The target is a terminase ATPase subunit N-terminal domain-containing protein from Bacillales, and the sequence shown may be a single domain of it. The site is a mostly helical surface with a mix of polar, charged and hydrophobic side chains, and the binder is a nanobody of 118 residues.

Target sequence: MNIHPTELQTVQQAMKQTKDKRMYERYQAISLFLQGYKYEQISAIIGRNKKTVGTYVKAYREQGLEGLVRLFAK

Starting nanobody: EVQLVESGGGLVQPGGSLRLSCAASDYISSFSTMGWYRQAPGKGREFVAAITRGDMTIYADSVKGRFTISRDNSKNTVYLQMNSLRAEDTAVYYCAASRLGEGFTEYWGQGTQVTVSS

Predicted starting complex, target first:
């Protein structure tokens, strides 16, 4: 399993520091994704369906953490 | 092959400042995240700061308010401005970069020594 210390540490620090519950949820989804959790497991943990988890992961893959911020602003 | 080269380390008194640079051999706009880690003798590697392609910055609690990460895309360089340095900041500082579009590839520099001592 490839663990990306820079990406994982960055998202976990952002998660720890955010006061916004919706941003916390998105960072948490990506933290779990980077740790190798499957969408079903992430869905159960954050309380969102797998389609929503997929949306977070797609935004992250395409635009990094900035993509999660942009989803929040909509 | 991506190469990251750190510079700017040295010996400094407590309360002093240093600016670290990390020059990349490829466009830094191609990395999703770049950051700094440090390792003191006998300790594990510790996250210091990161900057995303969109200029979102994140800092470890121990350095927040004292260190500033920035980048200059035209120079392919990421900087770490370190102010109000303390003895516990003594470490080898490593630059790291991650690229999502290449299977989460992680690149590391060779490190630069920062020593804070009277």
């Amino acid at each position: 399993m490839n663990i990306h210390p820079t990406e994982l540490q960055t998202v976990q620090q952002a998660m720890k520091q955010t006061k916004d519950k919706r941003m916390y949820e998105r960072y948490q989804a990506i933290s779990l994704f980077l740790q190798g959790y499957k969408y079903e497991q992430i869905s159960a943990i954050i309380g969102r369906n797998k389609k929503t988890v997929g949306t977070y992961v797609k935004a992250y893959r395409e635009q990094g953490l900035e993509g999660l911020v942009r989803l929040f602003a909509k | 092959e991506v190469q990251l080269v750190e510079s700017g380390g040295g010996l400094v008194q407590p309360g002093g400042s240093l600016r670290l640079s990390c020059a990349a051999s490829d466009y830094i706009s191609s990395f999703s995240t770049m950051g700094w880690y440090r390792q003191a003798p006998g300790k594990g590697r510790e996250f210091v700061a990161a900057i995303t392609r969109g200029d979102m910055t994140i800092y470890a609690d121990s350095v927040k308010g004292r260190f500033t990460i920035s980048r200059d895309n035209s120079k392919n360089t990421v900087y770490l401005q370190m102010n109000s340095l303390r003895a516990e900041d003594t470490a080898v500082y490593y630059c790291a970069a991650s690229r999502l579009g290449e299977g989460f590839t992680e690149y590391w520099g060779q490190g630069t020594q920062v020593t804070v001592s009277s």

Every structure and binding outcome described here is a computational prediction, not a measurement. Numbering runs sequentially along each chain, without an antibody scheme. Each mutant is built from and compared with the parent sequence, meaning the best design so far.

Q: What does L100I/F104Y, in CDR3, do to the starting nanobody?

A: It ranks about the same and is not kept. I100 retains leucine's packing against target Y60 and R61 but loses E7. F104 lies against target H4, F33 and L34, whereas Y104 rests on E7 and hydrogen-bonds to its backbone. The gains and losses may roughly cancel.

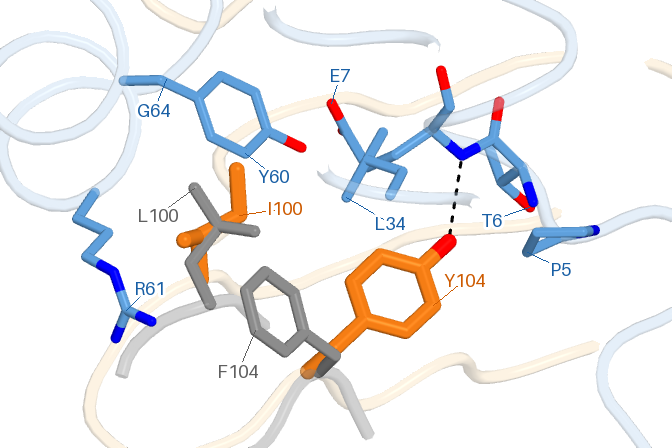
L100I/F104Y near target E7, L34, Y60 and R61, with old side chains gray, new ones orange and target residues blue. Dashes in these pictures mark polar contacts in a single prediction; the discussion ignores those that don't recur across predictions.

Q: How does T33V/G54Q, spanning CDR1 and CDR2, compare?

A: Predicted binding is essentially unchanged, and the parent sequence stays. Binder T33 touches target T6 and T10 and hydrogen-bonds to E7, while G54 only grazes target E66. Valine lacks threonine's hydroxyl, but the mutant has no reliable pose, so contacts cannot explain the tie.

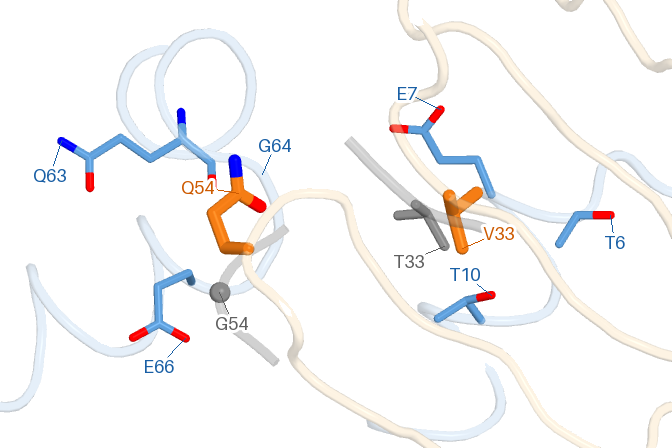
T33V/G54Q with target T6, E7, T10 and E66.

Q: What happens with I58R in CDR2 and S98G in CDR3?

A: The mutant ranks lower. In the parent sequence, I58 sits against target T10 and Q13, and S98 against target E7. A long, charged arginine may fit poorly, and glycine removes a side chain, but the new arrangement is uncertain.

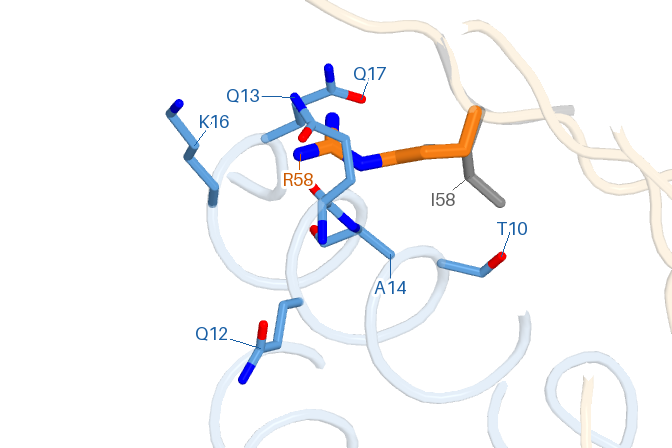
I58R laid onto the parent's pose, beside target T10, Q13, A14 and Q17.

Q: What is the effect of S32N/I58V, in CDR1 and CDR2?

A: It is predicted to bind far better and becomes the parent sequence. N32 preserves serine's hydrogen bond to target E7. V58, though smaller than isoleucine, keeps target T10 and Q13 and adds Q17. Framework Y37 gains a hydrogen bond to target T6, while some other contacts lapse, including binder D61's bond to target Q17. Valine may let the helix settle more snugly, but neither substitution is tested alone.

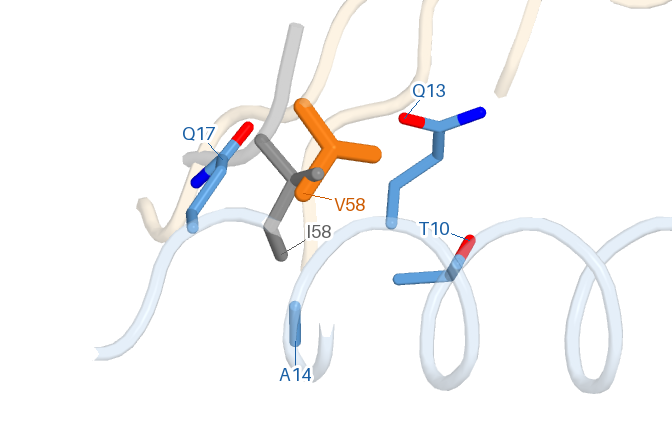
I58V among target T10, Q13, A14 and Q17.

Q: How does Y59M/F104I, in CDR2 and CDR3, fare?

A: It ranks far lower. Binder Y59 only brushes target Q13 and Q17, while F104 nestles against target H4, F33, L34 and Y60. Two aromatic rings disappear together, and with no dependable model of the complex, the loss cannot be assigned to either.

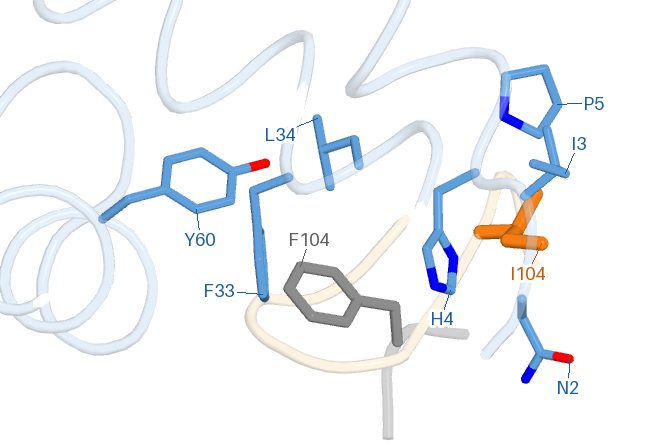
F104I laid onto the parent's pose, near target H4, F33, L34 and Y60.

Q: Is V58T/A96T, in CDR2 and CDR3, expected to help or hurt?

A: It is expected to hurt. V58 reaches target T10, Q13 and Q17, but T58 retains only Q13, and binder T33 loses its packing with target T10. Position 96 hardly meets target T6 in either form. Threonine resembles valine in shape, so the result suggests that position 58 benefits from a nonpolar surface.

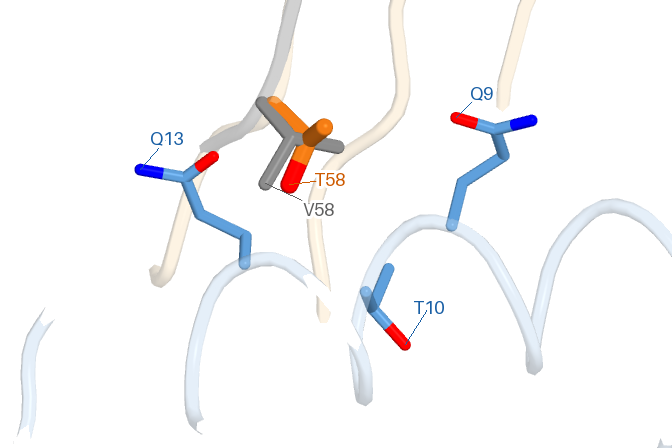
V58T near target Q9, T10 and Q13, with the old binder laid onto the new pose.

Q: What follows from G101E/E106F in CDR3?

A: The pair is predicted to diminish binding sharply, and no trustworthy pose emerges. G101 has little contact with target R61, but E106 lies against target P5 and T6, hydrogen-bonding to both the backbone and side chain of T6. A carboxylate suits the start of a helix, where backbone NH groups are exposed. Phenylalanine cannot replace those bonds, which plausibly contributes.

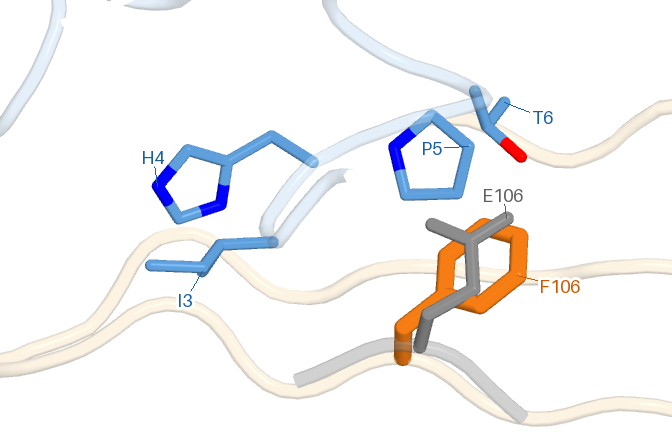
E106F beside target H4, P5 and T6.

Q: How does CDR3 respond to S98E/L100E?

A: The mutant underperforms badly in silico. S98 hydrogen-bonds to target E7, and L100 leans on target E7 and Y60. The new side chains cannot be placed with confidence, but two added negative charges beside a target glutamate would probably be repelled.

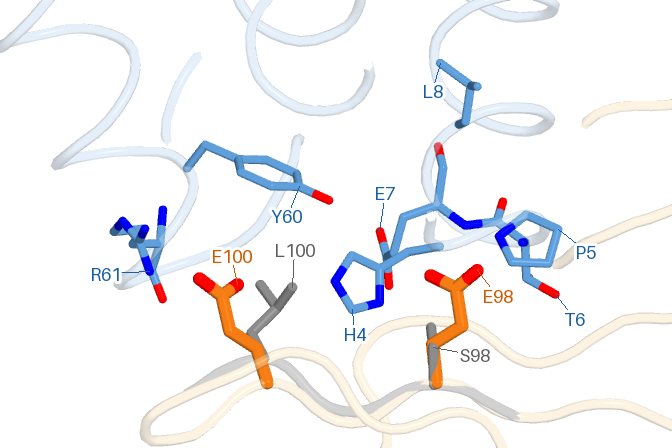
S98E/L100E laid onto the parent's pose, around target E7, Y60 and R61.

Q: Where does L100I/F104I, also in CDR3, rank?

A: It ranks higher and becomes the parent sequence, with S32N/I58V retained. I100 trades target E7 for R61 while keeping Y60. I104 keeps target H4 and Y60, gives up F33 and L34, and picks up E7. Binder A50 and M56 gain packing with target T10 and A14, respectively, although N32 loses its bond to target E7. Branched hydrophobic side chains appear to suit this patch as a pair. The result also casts suspicion on Y59M in the earlier Y59M/F104I mutant.

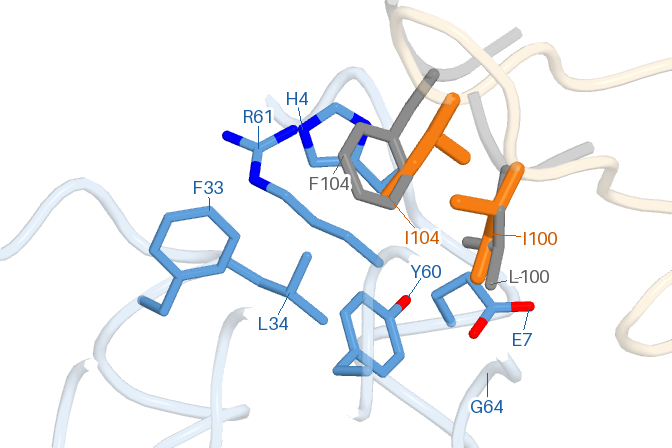
L100I/F104I with target H4, E7, Y60 and R61.

Q: What does Y59S/E102Q, in CDR2 and CDR3, do?

A: It is predicted to bind much worse, with no well-defined pose. Y59 only skims target Q13, as E102 does target R61, so direct contacts explain little. Tyrosine might support the nanobody's own structure, or glutamate might attract the arginine from a distance.

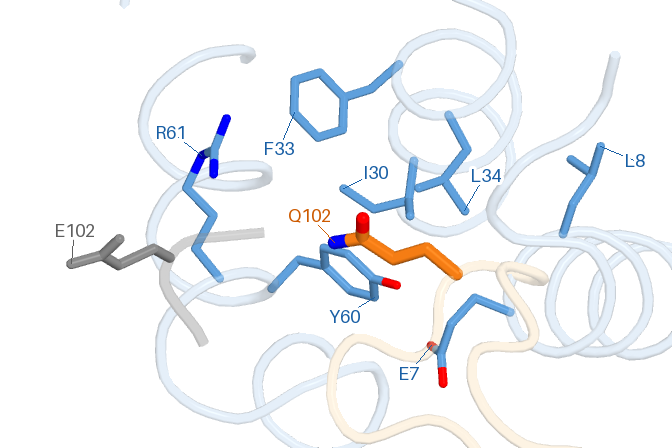
E102Q laid onto the parent's pose, with target E7, L34, Y60 and R61.

Q: What about Y59M in CDR2 paired with G101D in CDR3?

A: This mutant ranks lower. Position 59 stays at the fringe of the interface, and D101 just reaches target R61, where glycine has no steady contact. Binder N32 and T52 gain hydrogen bonds to target E7 and E66, but M56 loses target A14 and I104 loses target Y60. The lost packing may outweigh the new bonds.

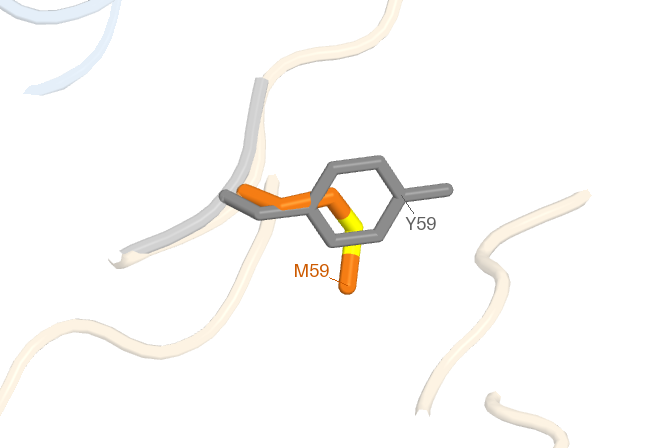
Y59M, with no target residue close enough to be drawn.

Q: How does T33K/I100M, in CDR1 and CDR3, perform?

A: It underperforms by a wide margin in silico. T33 fits against target T6 and T10 while bonding to E7, and I100 covers target Y60 and R61. Lysine could in principle pair with a glutamate, but both replacements are long and flexible and may not fit. Their actual placement is unresolved.

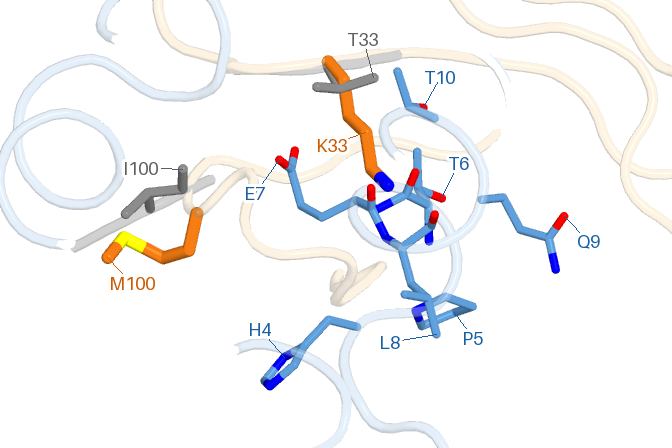
T33K/I100M laid onto the parent's pose, near target T6, E7 and T10.

Q: What comes of E102P/G103Y within the CDR3 loop?

A: It is expected to hurt greatly. E102 makes only glancing contact with target R61, G103 has no consistent partner, and the mutant lacks a credible pose. Proline restricts the backbone and replacing glycine removes flexibility, so an altered loop shape is a possible cause.

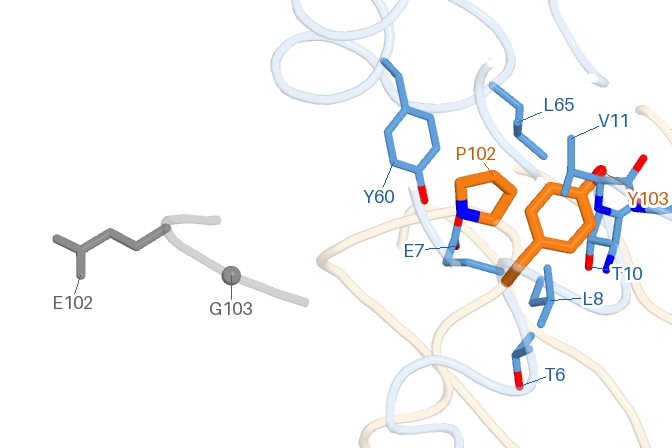
E102P/G103Y laid onto the parent's pose, with target E7, T10, Y60 and L65.

Q: Does T52N/T57S in CDR2 change the ranking?

A: Yes, it ranks lower. S57 keeps the backbone hydrogen bond to target Q17. Position 52 remains peripheral, shifting from target T10 and L65 to L65 and E66, and binder I100 adds contact with target E7. These small differences do not account for the decline.

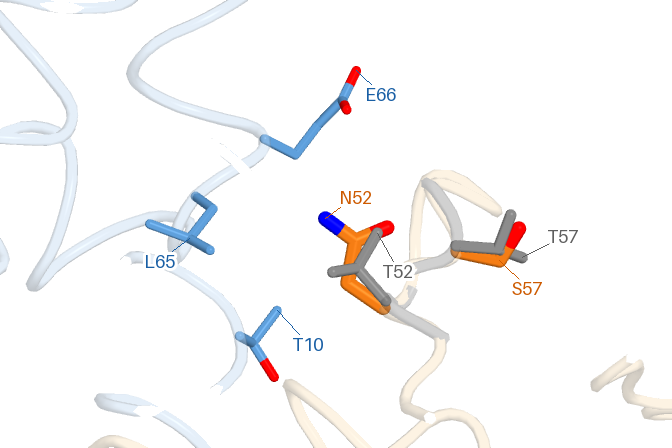
T52N/T57S with target T10, L65 and E66.

Q: What is predicted for V58M/I100W, in CDR2 and CDR3?

A: It is predicted to bind far worse. V58 now rests against target T10, Q13, A14 and Q17, and I100 against target Y60 and R61. Both replacements are hydrophobic but larger, so crowding is a reasonable guess, although no reliable structure confirms it.

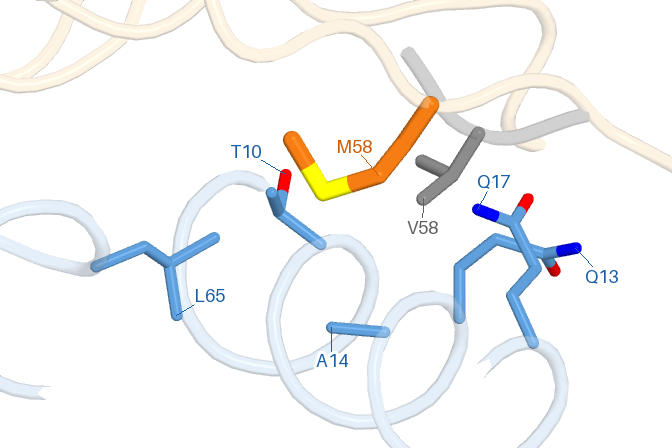
V58M beside target T10, Q13, A14 and Q17.

Q: How does R53K/E106R, in CDR2 and CDR3, compare with the parent sequence?

A: It ranks far lower, and its binding mode is uncertain. R53K conserves the charge of a residue that scarcely meets target E66. E106R reverses the charge of one that contacts target P5 and hydrogen-bonds to T6. Together with the E106F mutant, this suggests that the start of the helix favors an acidic hydrogen-bond acceptor.

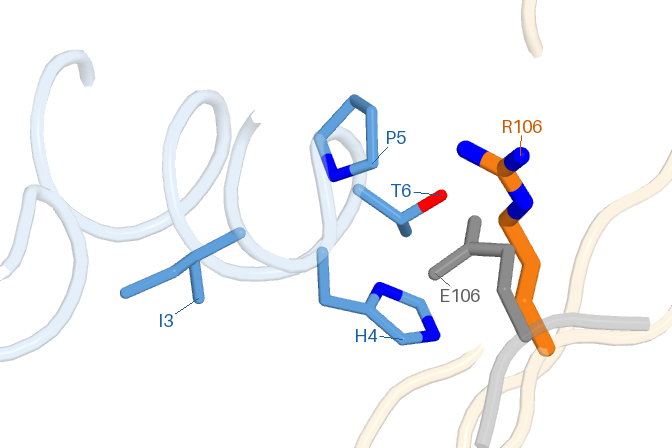
E106R near target H4, P5 and T6.

Q: What does T33I/V58P, in CDR1 and CDR2, bring about?

A: It is predicted to diminish binding greatly. I33 still touches target T6, E7 and T10 but loses the hydrogen bond to E7, and P58 retains only faint contact with the helix that valine covers. Binder Y37 and T57 lose hydrogen bonds to target T6 and Q17, although N32 and T52 gain others. Since the T33V mutant lacks the same hydroxyl without falling in rank, proline or isoleucine's extra bulk seems a likelier cause than that bond alone.

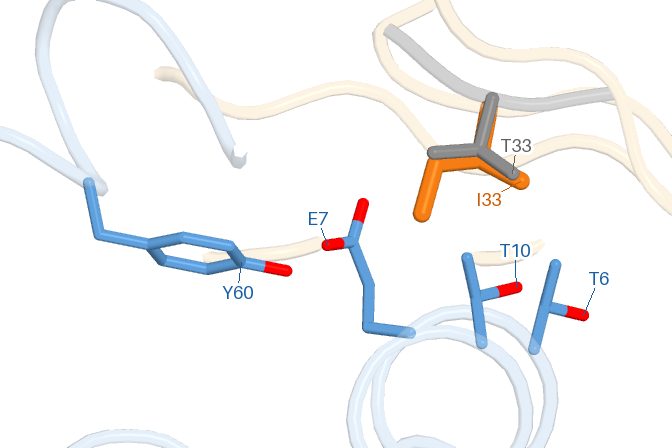
T33I with target T6, E7, T10 and Y60.

The best design overall is S32N/I58V/L100I/F104I. It ranks far higher than the starting nanobody, and its interface is predicted with moderate confidence.

Final sequence: EVQLVESGGGLVQPGGSLRLSCAASDYISSFNTMGWYRQAPGKGREFVAAITRGDMTVYADSVKGRFTISRDNSKNTVYLQMNSLRAEDTAVYYCAASRIGEGITEYWGQGTQVTVSS

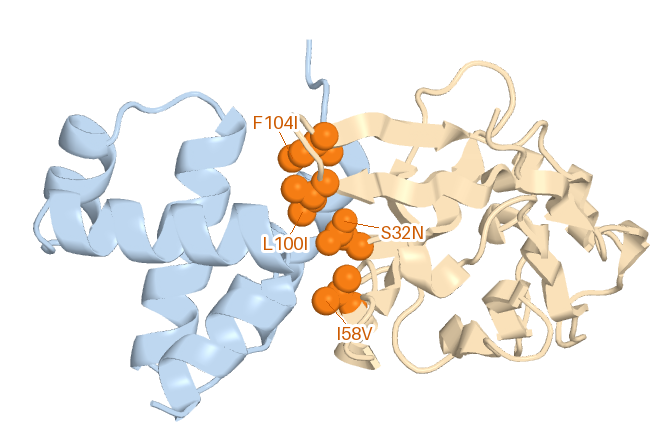
The whole final complex, with the target pale blue, the binder pale orange and side chains that differ from the start as orange spheres.

The predictions favor compact, branched hydrophobic side chains at two patches. Binder V58 lies along target T10, Q13, A14 and Q17, supported by binder F47, A50 and M56 and a backbone hydrogen bond from T57. Binder I100 and I104 share target Y60, with the first extending to R61 and the second to H4 and E7. Around target P5, T6 and E7, the favored partners are polar: an acidic E106, framework Y37, and the small hydroxyl-bearing T33 and S98, although valine at 33 appears tolerable.

Because the substitutions come in pairs, what to avoid is an inference. The predictions disfavor long, polar or proline residues at binder position 58, larger side chains at 33, methionine or tryptophan at 100, added negative charge beside target E7, and loss of the glutamate at 106. They also favor leaving binder Y59 and the G101 to G103 stretch intact, even though these residues make little direct contact with the target.